The target is large ribosomal subunit protein bL21 from Chloroflexota: MKFAILEVGSQQVRAEEGSIITVNRMPQNEGDVVDFPAMLISDDDNVYIGRPIVEGSKVSGTILSHERSAKTLVFKYKPKKRYRRKQGHRQEITKIKIDEISIK

The starting binder is a nanobody: QVQLQESGGGLVQPGGSLRLSCAASGFTVRDYFMSWVRQAPGEGREWVSYIDPRSDTTYYADSVKGRFTIARDNVKNTLYLLMDSLKSDDTAVYYCARSNYIPRPGYEKYRLSVWGQGTQVTVSS

The site centres on the target strand from Asn46 to Ile49 and its flanking loops, which carry Asp45, Arg51 and Glu55. The binder's CDR3 loop runs alongside, making backbone hydrogen bonds to target Asp45, Val47, Ile49 and Glu55. Numbering is sequential along each chain and follows no antibody scheme. All structures and effects here are computed, and none has been confirmed by experiment.

## Mutant 1

What does Tyr59→Phe/Tyr107→Asn/Arg111→Tyr do to the starting binder?

It is predicted to be severely damaging, so the start remains the running best. Originally, Tyr59 in CDR2 rests on target Leu40, while in CDR3 Tyr107 lies against target Tyr48, Val54 and Ile103, and Arg111 grazes target Asp45 and Asn46. The mutant cannot be placed reliably. Taking an aromatic ring off a hydrophobic patch is a plausible cause, although position 107 is not tested alone.

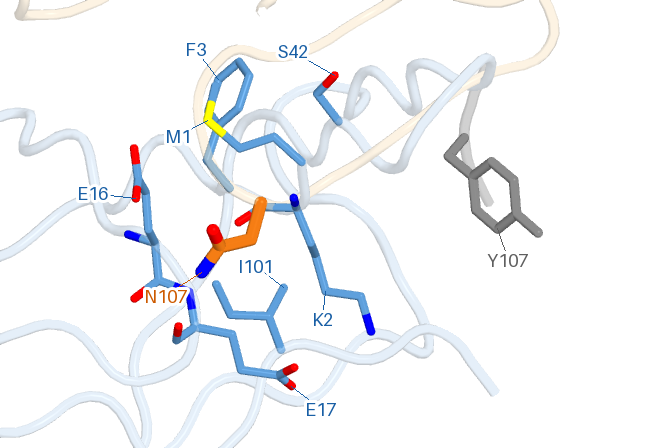
Tyr107→Asn is laid onto the earlier pose, with the old side chain gray, the new one orange and target residues, including Met1, Phe3 and Ser42, blue. Only one of the repeated predictions is pictured each time, with dashes for its possible hydrogen bonds; the text follows the consensus of the predictions, so the two can differ.

## Mutant 2

How does the binder respond to Gly106→Gln/Lys109→His/Leu112→Ile in CDR3?

Predicted binding is improved, and all three replacements are carried forward. Lys109 lay against target Asn46 and Tyr48; histidine keeps the Tyr48 contact and hydrogen-bonds to Asn46. Gln106 leans on target Glu55, where glycine made a backbone hydrogen bond, and Ile112 holds target Asp45 as leucine did. Histidine's polar ring may suit a spot between an amide and an aromatic side chain, but the gain belongs to the set.

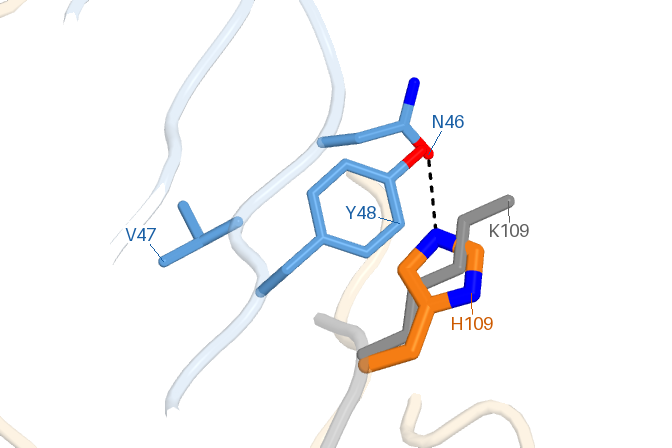
Lys109→His is shown with target Asn46, Val47 and Tyr48.

## Mutant 3

What follows from Arg104→Gln/Tyr110→Leu/Arg111→Met, also in CDR3?

Predicted affinity is far lower than for the running best. There, Tyr110 pairs its backbone with target Val47 and covers target Ile49, Arg111 hydrogen-bonds to target Asn46, and Arg104 only brushes target Arg51. No dependable pose emerges for the mutant. Leucine lacks the broad ring and methionine the hydrogen-bond donors, so either loss could matter.

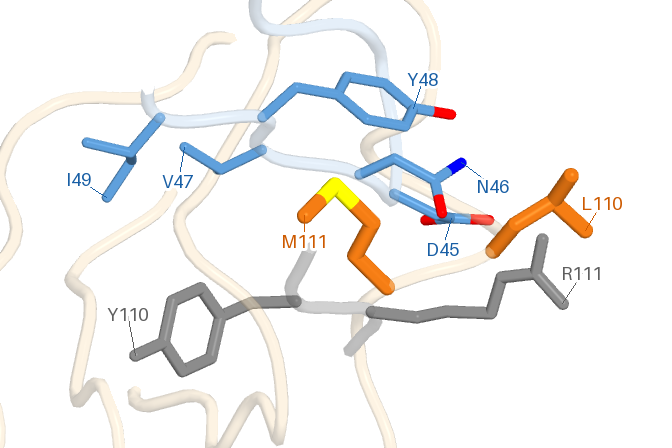
Tyr110→Leu/Arg111→Met is overlaid on the earlier pose beside target Asp45 through Ile49.

## Mutant 4

What is the effect of Asp52→Leu in the binder's CDR2?

It is predicted to strengthen binding and joins the running best. Aspartate hardly reached target Ile49, whereas leucine settles against it, probably because a hydrocarbon suits this hydrophobic residue better than a charge does. Elsewhere, binder Phe33 leaves Ile49, and framework Trp47 gains hydrogen bonds to target Ser42 and the backbone of target Asp43 and Asp44. Part of the benefit may therefore be indirect.

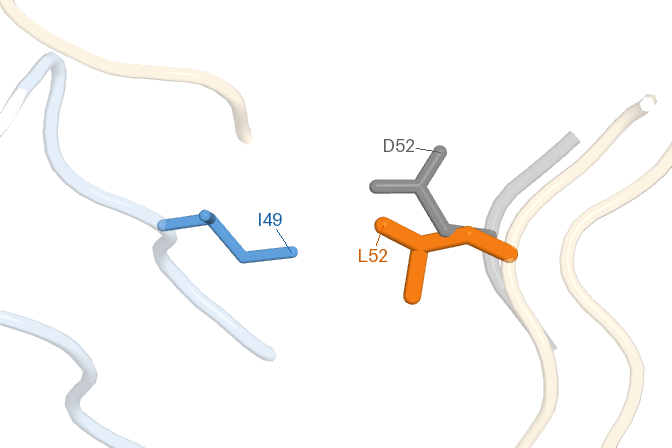
Asp52→Leu appears next to target Ile49.

## Mutant 5

How does Phe33→Leu/Gln106→Gly/Glu108→Phe compare with the running best?

Predicted binding is reduced, and the set is dropped. Phe33 in CDR1 rested on target Val47, but leucine only skims target Ile49. Gly106 regains the backbone bond to target Glu55, while Phe108 keeps the backbone bond to target Ile49 and adds packing there and on Arg51. Binder Trp47 loses its hydrogen bonds, with binder Tyr50 taking over at target Ser42. The added contacts apparently do not cover the losses.

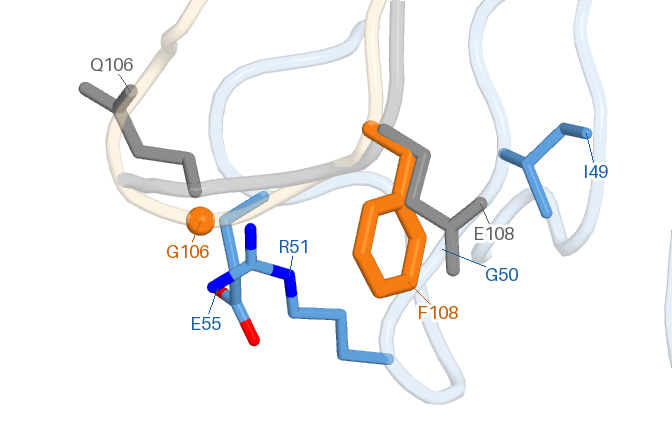
Glu108→Phe/Gln106→Gly is drawn with target Ile49, Gly50, Arg51 and Glu55.

## Mutant 6

What happens with Tyr50→Trp/Tyr59→Phe/Arg111→Lys?

The set is predicted to be tolerated, with no clear gain, and is not kept. In CDR2, Tyr50 touched target Val47, and tryptophan also reaches target Phe3 and Leu40. Tyr59 has no stable contact in the running best, but Phe59 meets target Phe3. Lys111 adds target Asp45 to arginine's contact with Asn46. Binder Trp47 loses its bond to target Asp43 and its packing on Asp44, which may offset the wider hydrophobic coverage.

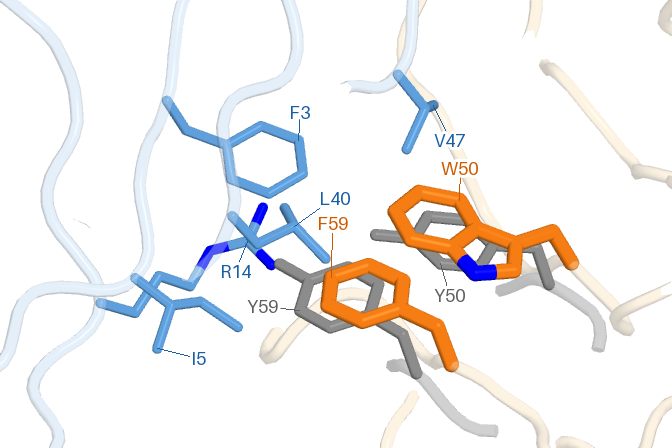
Tyr50→Trp/Tyr59→Phe is shown with target residues including Phe3, Leu40 and Val47.

## Mutant 7

What does Leu52→Arg do in CDR2?

It is predicted to weaken binding greatly, so leucine stays. Leu52 sat on target Ile49, and with arginine the binder has no trustworthy placement. Leucine now outranks both an acidic and a basic residue, which suggests that this position needs a nonpolar side chain.

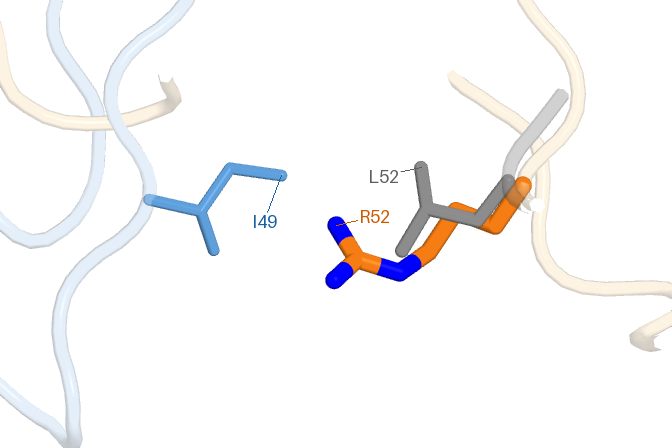
Leu52→Arg is superimposed on the earlier pose near target Ile49.

## Mutant 8

How does Ile112→His in CDR3 fare?

Predicted affinity is much lower, and isoleucine is retained. Histidine keeps both the backbone bond and the packing with target Asp45, so the local contacts do not explain the drop. Binder Trp47, however, loses its hydrogen bonds to target Ser42, Asp43 and Asp44. The ring may alter how that loop sits against the framework.

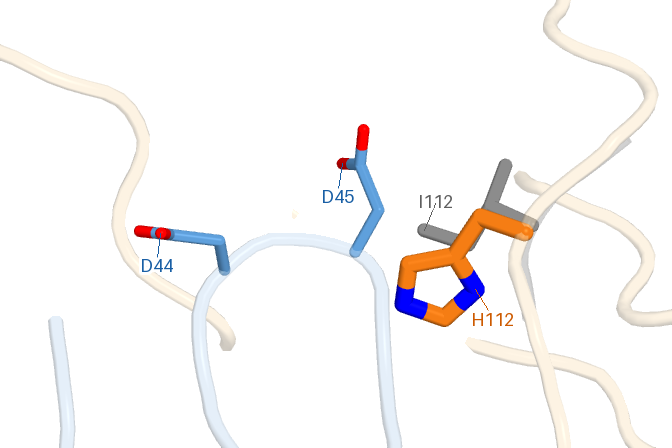
Ile112→His appears with target Asp44 and Asp45.

## Mutant 9

What comes of Glu108→Ser in CDR3?

Predicted binding is essentially unchanged, and the running best keeps glutamate. Serine preserves the backbone bond to target Ile49 and adds a hydrogen bond to target Arg51, while binder Trp47 loses its bond to target Asp44. The starting salt bridge between Glu108 and Arg51 is already absent from the running best, which may be why the charge is dispensable.

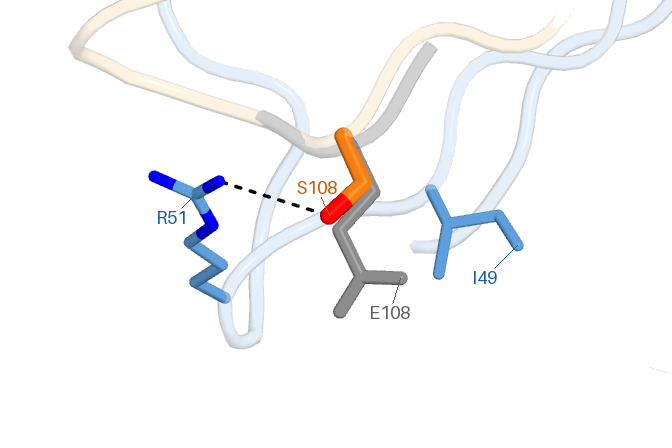
Glu108→Ser is drawn beside target Ile49 and Arg51.

## Mutant 10

Where does Tyr59→Ser/Pro105→Glu/Arg111→Asn leave the binder?

These replacements are predicted to be highly damaging and are discarded. Locally, little explains it: position 59 stays free, position 105 keeps its backbone bond to target Arg51, and Asn111 swaps packing on target Asn46 for hydrogen bonds to it and the Asp45 backbone. Binder Tyr50 gains contact with target Ile49, but binder Trp47 loses its hydrogen bonds, possibly the more costly change.

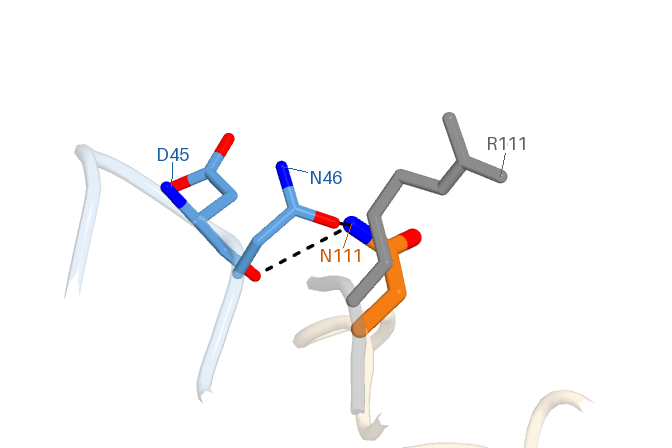
Arg111→Asn is shown with target Asp45 and Asn46.

## Mutant 11

What about Arg104→Pro/Gln106→Gly/Glu108→Ala in CDR3?

Predicted binding is sharply reduced, and the running best stands. The old residues grazed target Arg51, leaned on target Glu55 and paired with the backbone of target Ile49, respectively. The mutant's pose is too uncertain to read. Other designs dock with Gly106 or a small residue at 108, so proline's restriction of the loop is a suspect, though an unproven one.

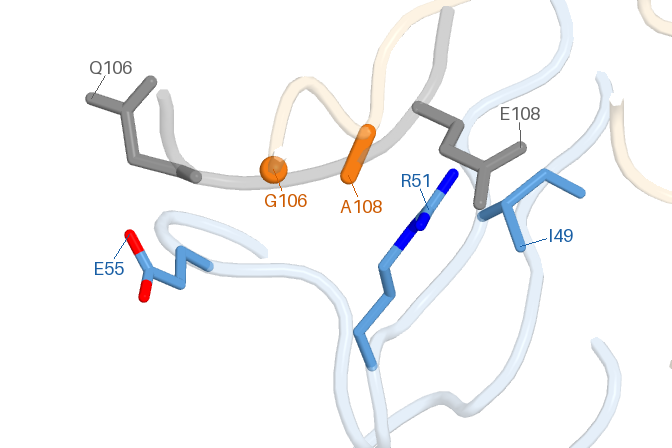
Glu108→Ala/Gln106→Gly appears with target Ile49, Arg51 and Glu55.

## Mutant 12

How does Glu108→Ser/His109→Arg/Ile112→Pro affect the binder?

The combination is predicted to weaken binding drastically and is set aside. It yields no reliable complex. Ser108 was tolerated alone, which points toward the other replacements. His109 fitted against target Asn46 and Tyr48, and arginine may not. Ile112 made a backbone bond to target Asp45, and proline, with no amide hydrogen, generally disrupts such pairing.

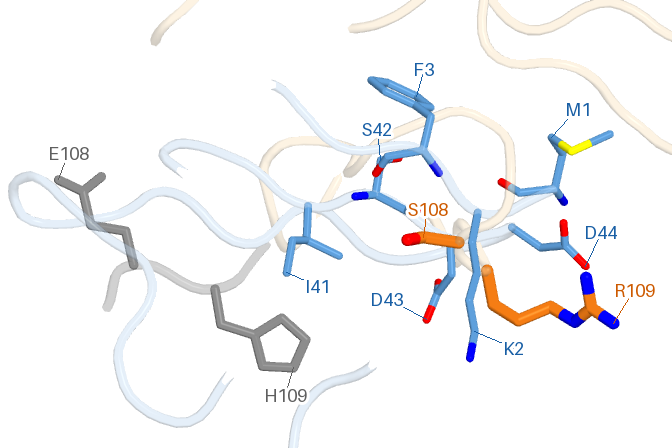
His109→Arg/Glu108→Ser is laid onto the earlier pose, with target Met1 to Phe3 and Ile41 to Asp44 drawn.

## Mutant 13

What results from Arg30→Asp/Phe33→Leu/Glu108→Gly?

Predicted affinity is far lower, so nothing carries forward. Position 30 in CDR1 has no lasting contact either way, position 33 shifts from target Val47 to Ile49, and Gly108 keeps the backbone bond to target Ile49. Binder Tyr50 gains a bond to target Ser42, while binder Trp47 loses its bonds to target Ser42 and Asp43 and its packing on Val47. Thinner coverage of Val47 and a more flexible CDR3 could both contribute.

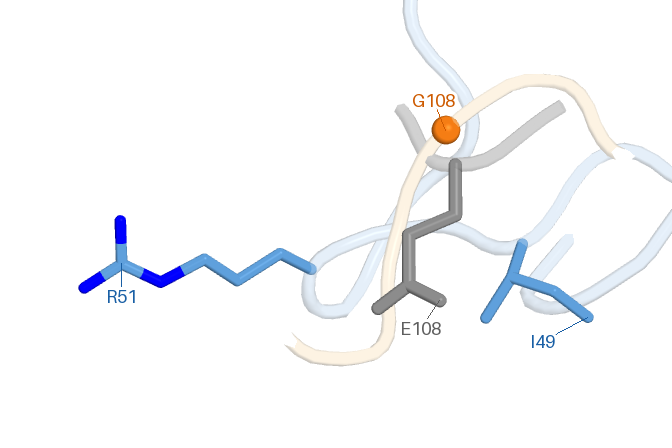
Glu108→Gly is shown beside target Ile49 and Arg51.

## Mutant 14

How does the binder take Gln106→Tyr/Glu108→Gln/Tyr110→Leu?

This set is predicted to be very damaging, leaving the running best in place. Gln106 touched target Glu55, while Glu108 and Tyr110 paired with the target strand at Ile49 and Val47. The mutant has no convincing docked position. It shares Tyr110→Leu with mutant 3, which adds to the suspicion that the ring over target Ile49 matters.

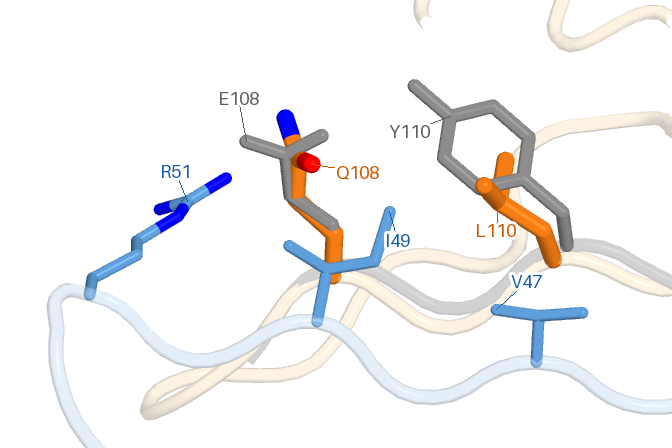
Tyr110→Leu/Glu108→Gln is drawn with target Val47, Ile49 and Arg51.

## Mutant 15

What does Tyr50→Val change in CDR2?

Predicted binding is greatly reduced, and tyrosine stays. Tyr50 rested on target Val47, whereas valine makes no consistent contact. Binder Trp47 loses its bonds to target Ser42 and Asp43, although framework Glu46 picks up target Met1. Since tryptophan was tolerated within mutant 6, the position seems to need the reach of a large ring.

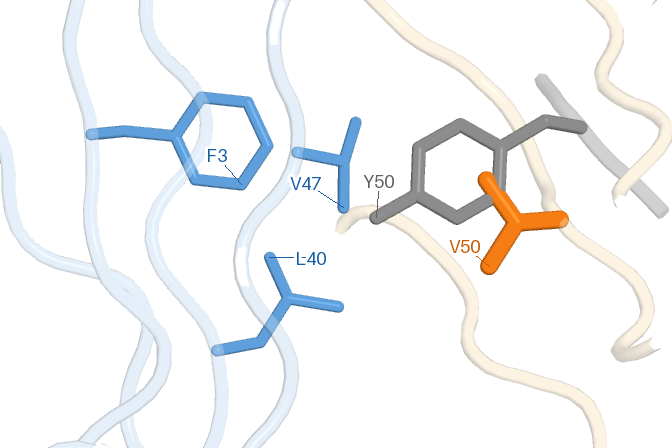
Tyr50→Val appears with target Phe3, Leu40 and Val47.

## Mutant 16

What is the outcome of Ile112→Tyr in CDR3?

It is predicted to weaken binding severely and is not adopted. Isoleucine held target Asp45 through a backbone bond and packing, but the tyrosine mutant cannot be positioned with confidence. Together with the histidine result, this suggests a space that accepts leucine or isoleucine and fits rings poorly.

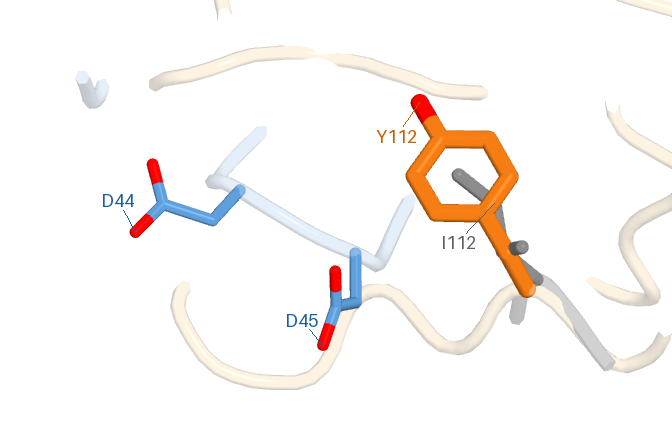
Ile112→Tyr is overlaid on the earlier pose near target Asp44 and Asp45.

## Mutant 17

How does Phe33→Gly/Arg104→Asn/Tyr110→Leu perform?

Predicted affinity is much lower than for the running best. There, Phe33 covers target Val47, Tyr110 covers target Ile49 and Arg104 brushes target Arg51. The mutant gives no credible pose. Removing both rings probably strips hydrophobic cover from the strand, though the individual effects cannot be separated.

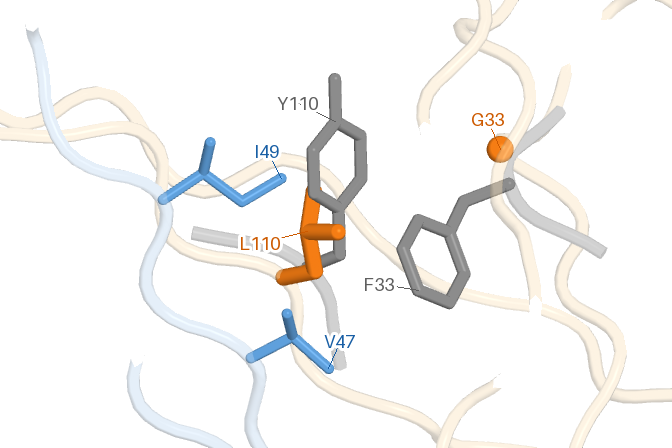
Tyr110→Leu/Phe33→Gly is shown with target Val47 and Ile49.

## The overall best design

Mutant 4, which differs from the start by Asp52→Leu/Gly106→Gln/Lys109→His/Leu112→Ile, ranks best. Its predicted affinity is far higher than the start's, and its interface is modelled with moderate confidence.

Its sequence is: QVQLQESGGGLVQPGGSLRLSCAASGFTVRDYFMSWVRQAPGEGREWVSYILPRSDTTYYADSVKGRFTIARDNVKNTLYLLMDSLKSDDTAVYYCARSNYIPRPQYEHYRISVWGQGTQVTVSS

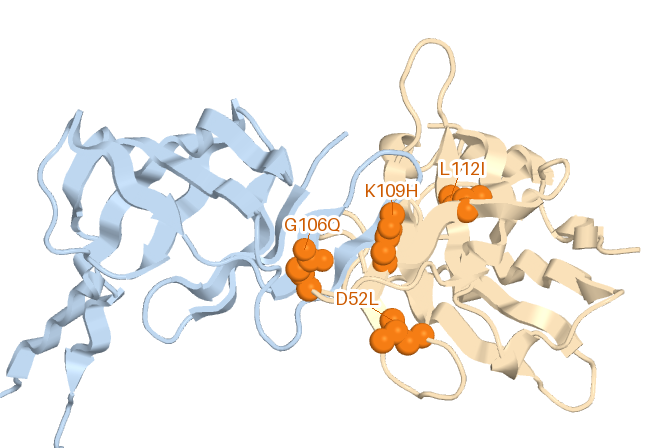
The whole complex shows the target in pale blue, the binder in pale orange and the side chains that differ from the start as orange spheres.

## What does this target want from a binder?

The predictions favor a CDR3 whose backbone at 108, 110 and 112 pairs with target Ile49, Val47 and Asp45, with hydrophobic side chains covering Val47 and Ile49. Single replacements give the firmest guidance: a nonpolar residue such as leucine at binder position 52, a large aromatic at 50 and an aliphatic residue at 112, while 108 accepts glutamate or serine.

With less certainty, the combined replacements favor keeping binder Phe33, Tyr107 and Tyr110 aromatic, and His109 alongside Gln106 and Ile112. Framework Trp47 also seems important: once formed, its bond to target Ser42 survives in the tolerated mutants and is missing from every lower-ranked one that still docks.

The predictions disfavor a charge at binder position 52, a short side chain at 50, a ring at 112 and, tentatively, leucine at 110 or proline at 104 or 112. Extra contacts bring no predicted gain in mutants that loosen the hold of binder Trp47 on target Ser42 to Asp44.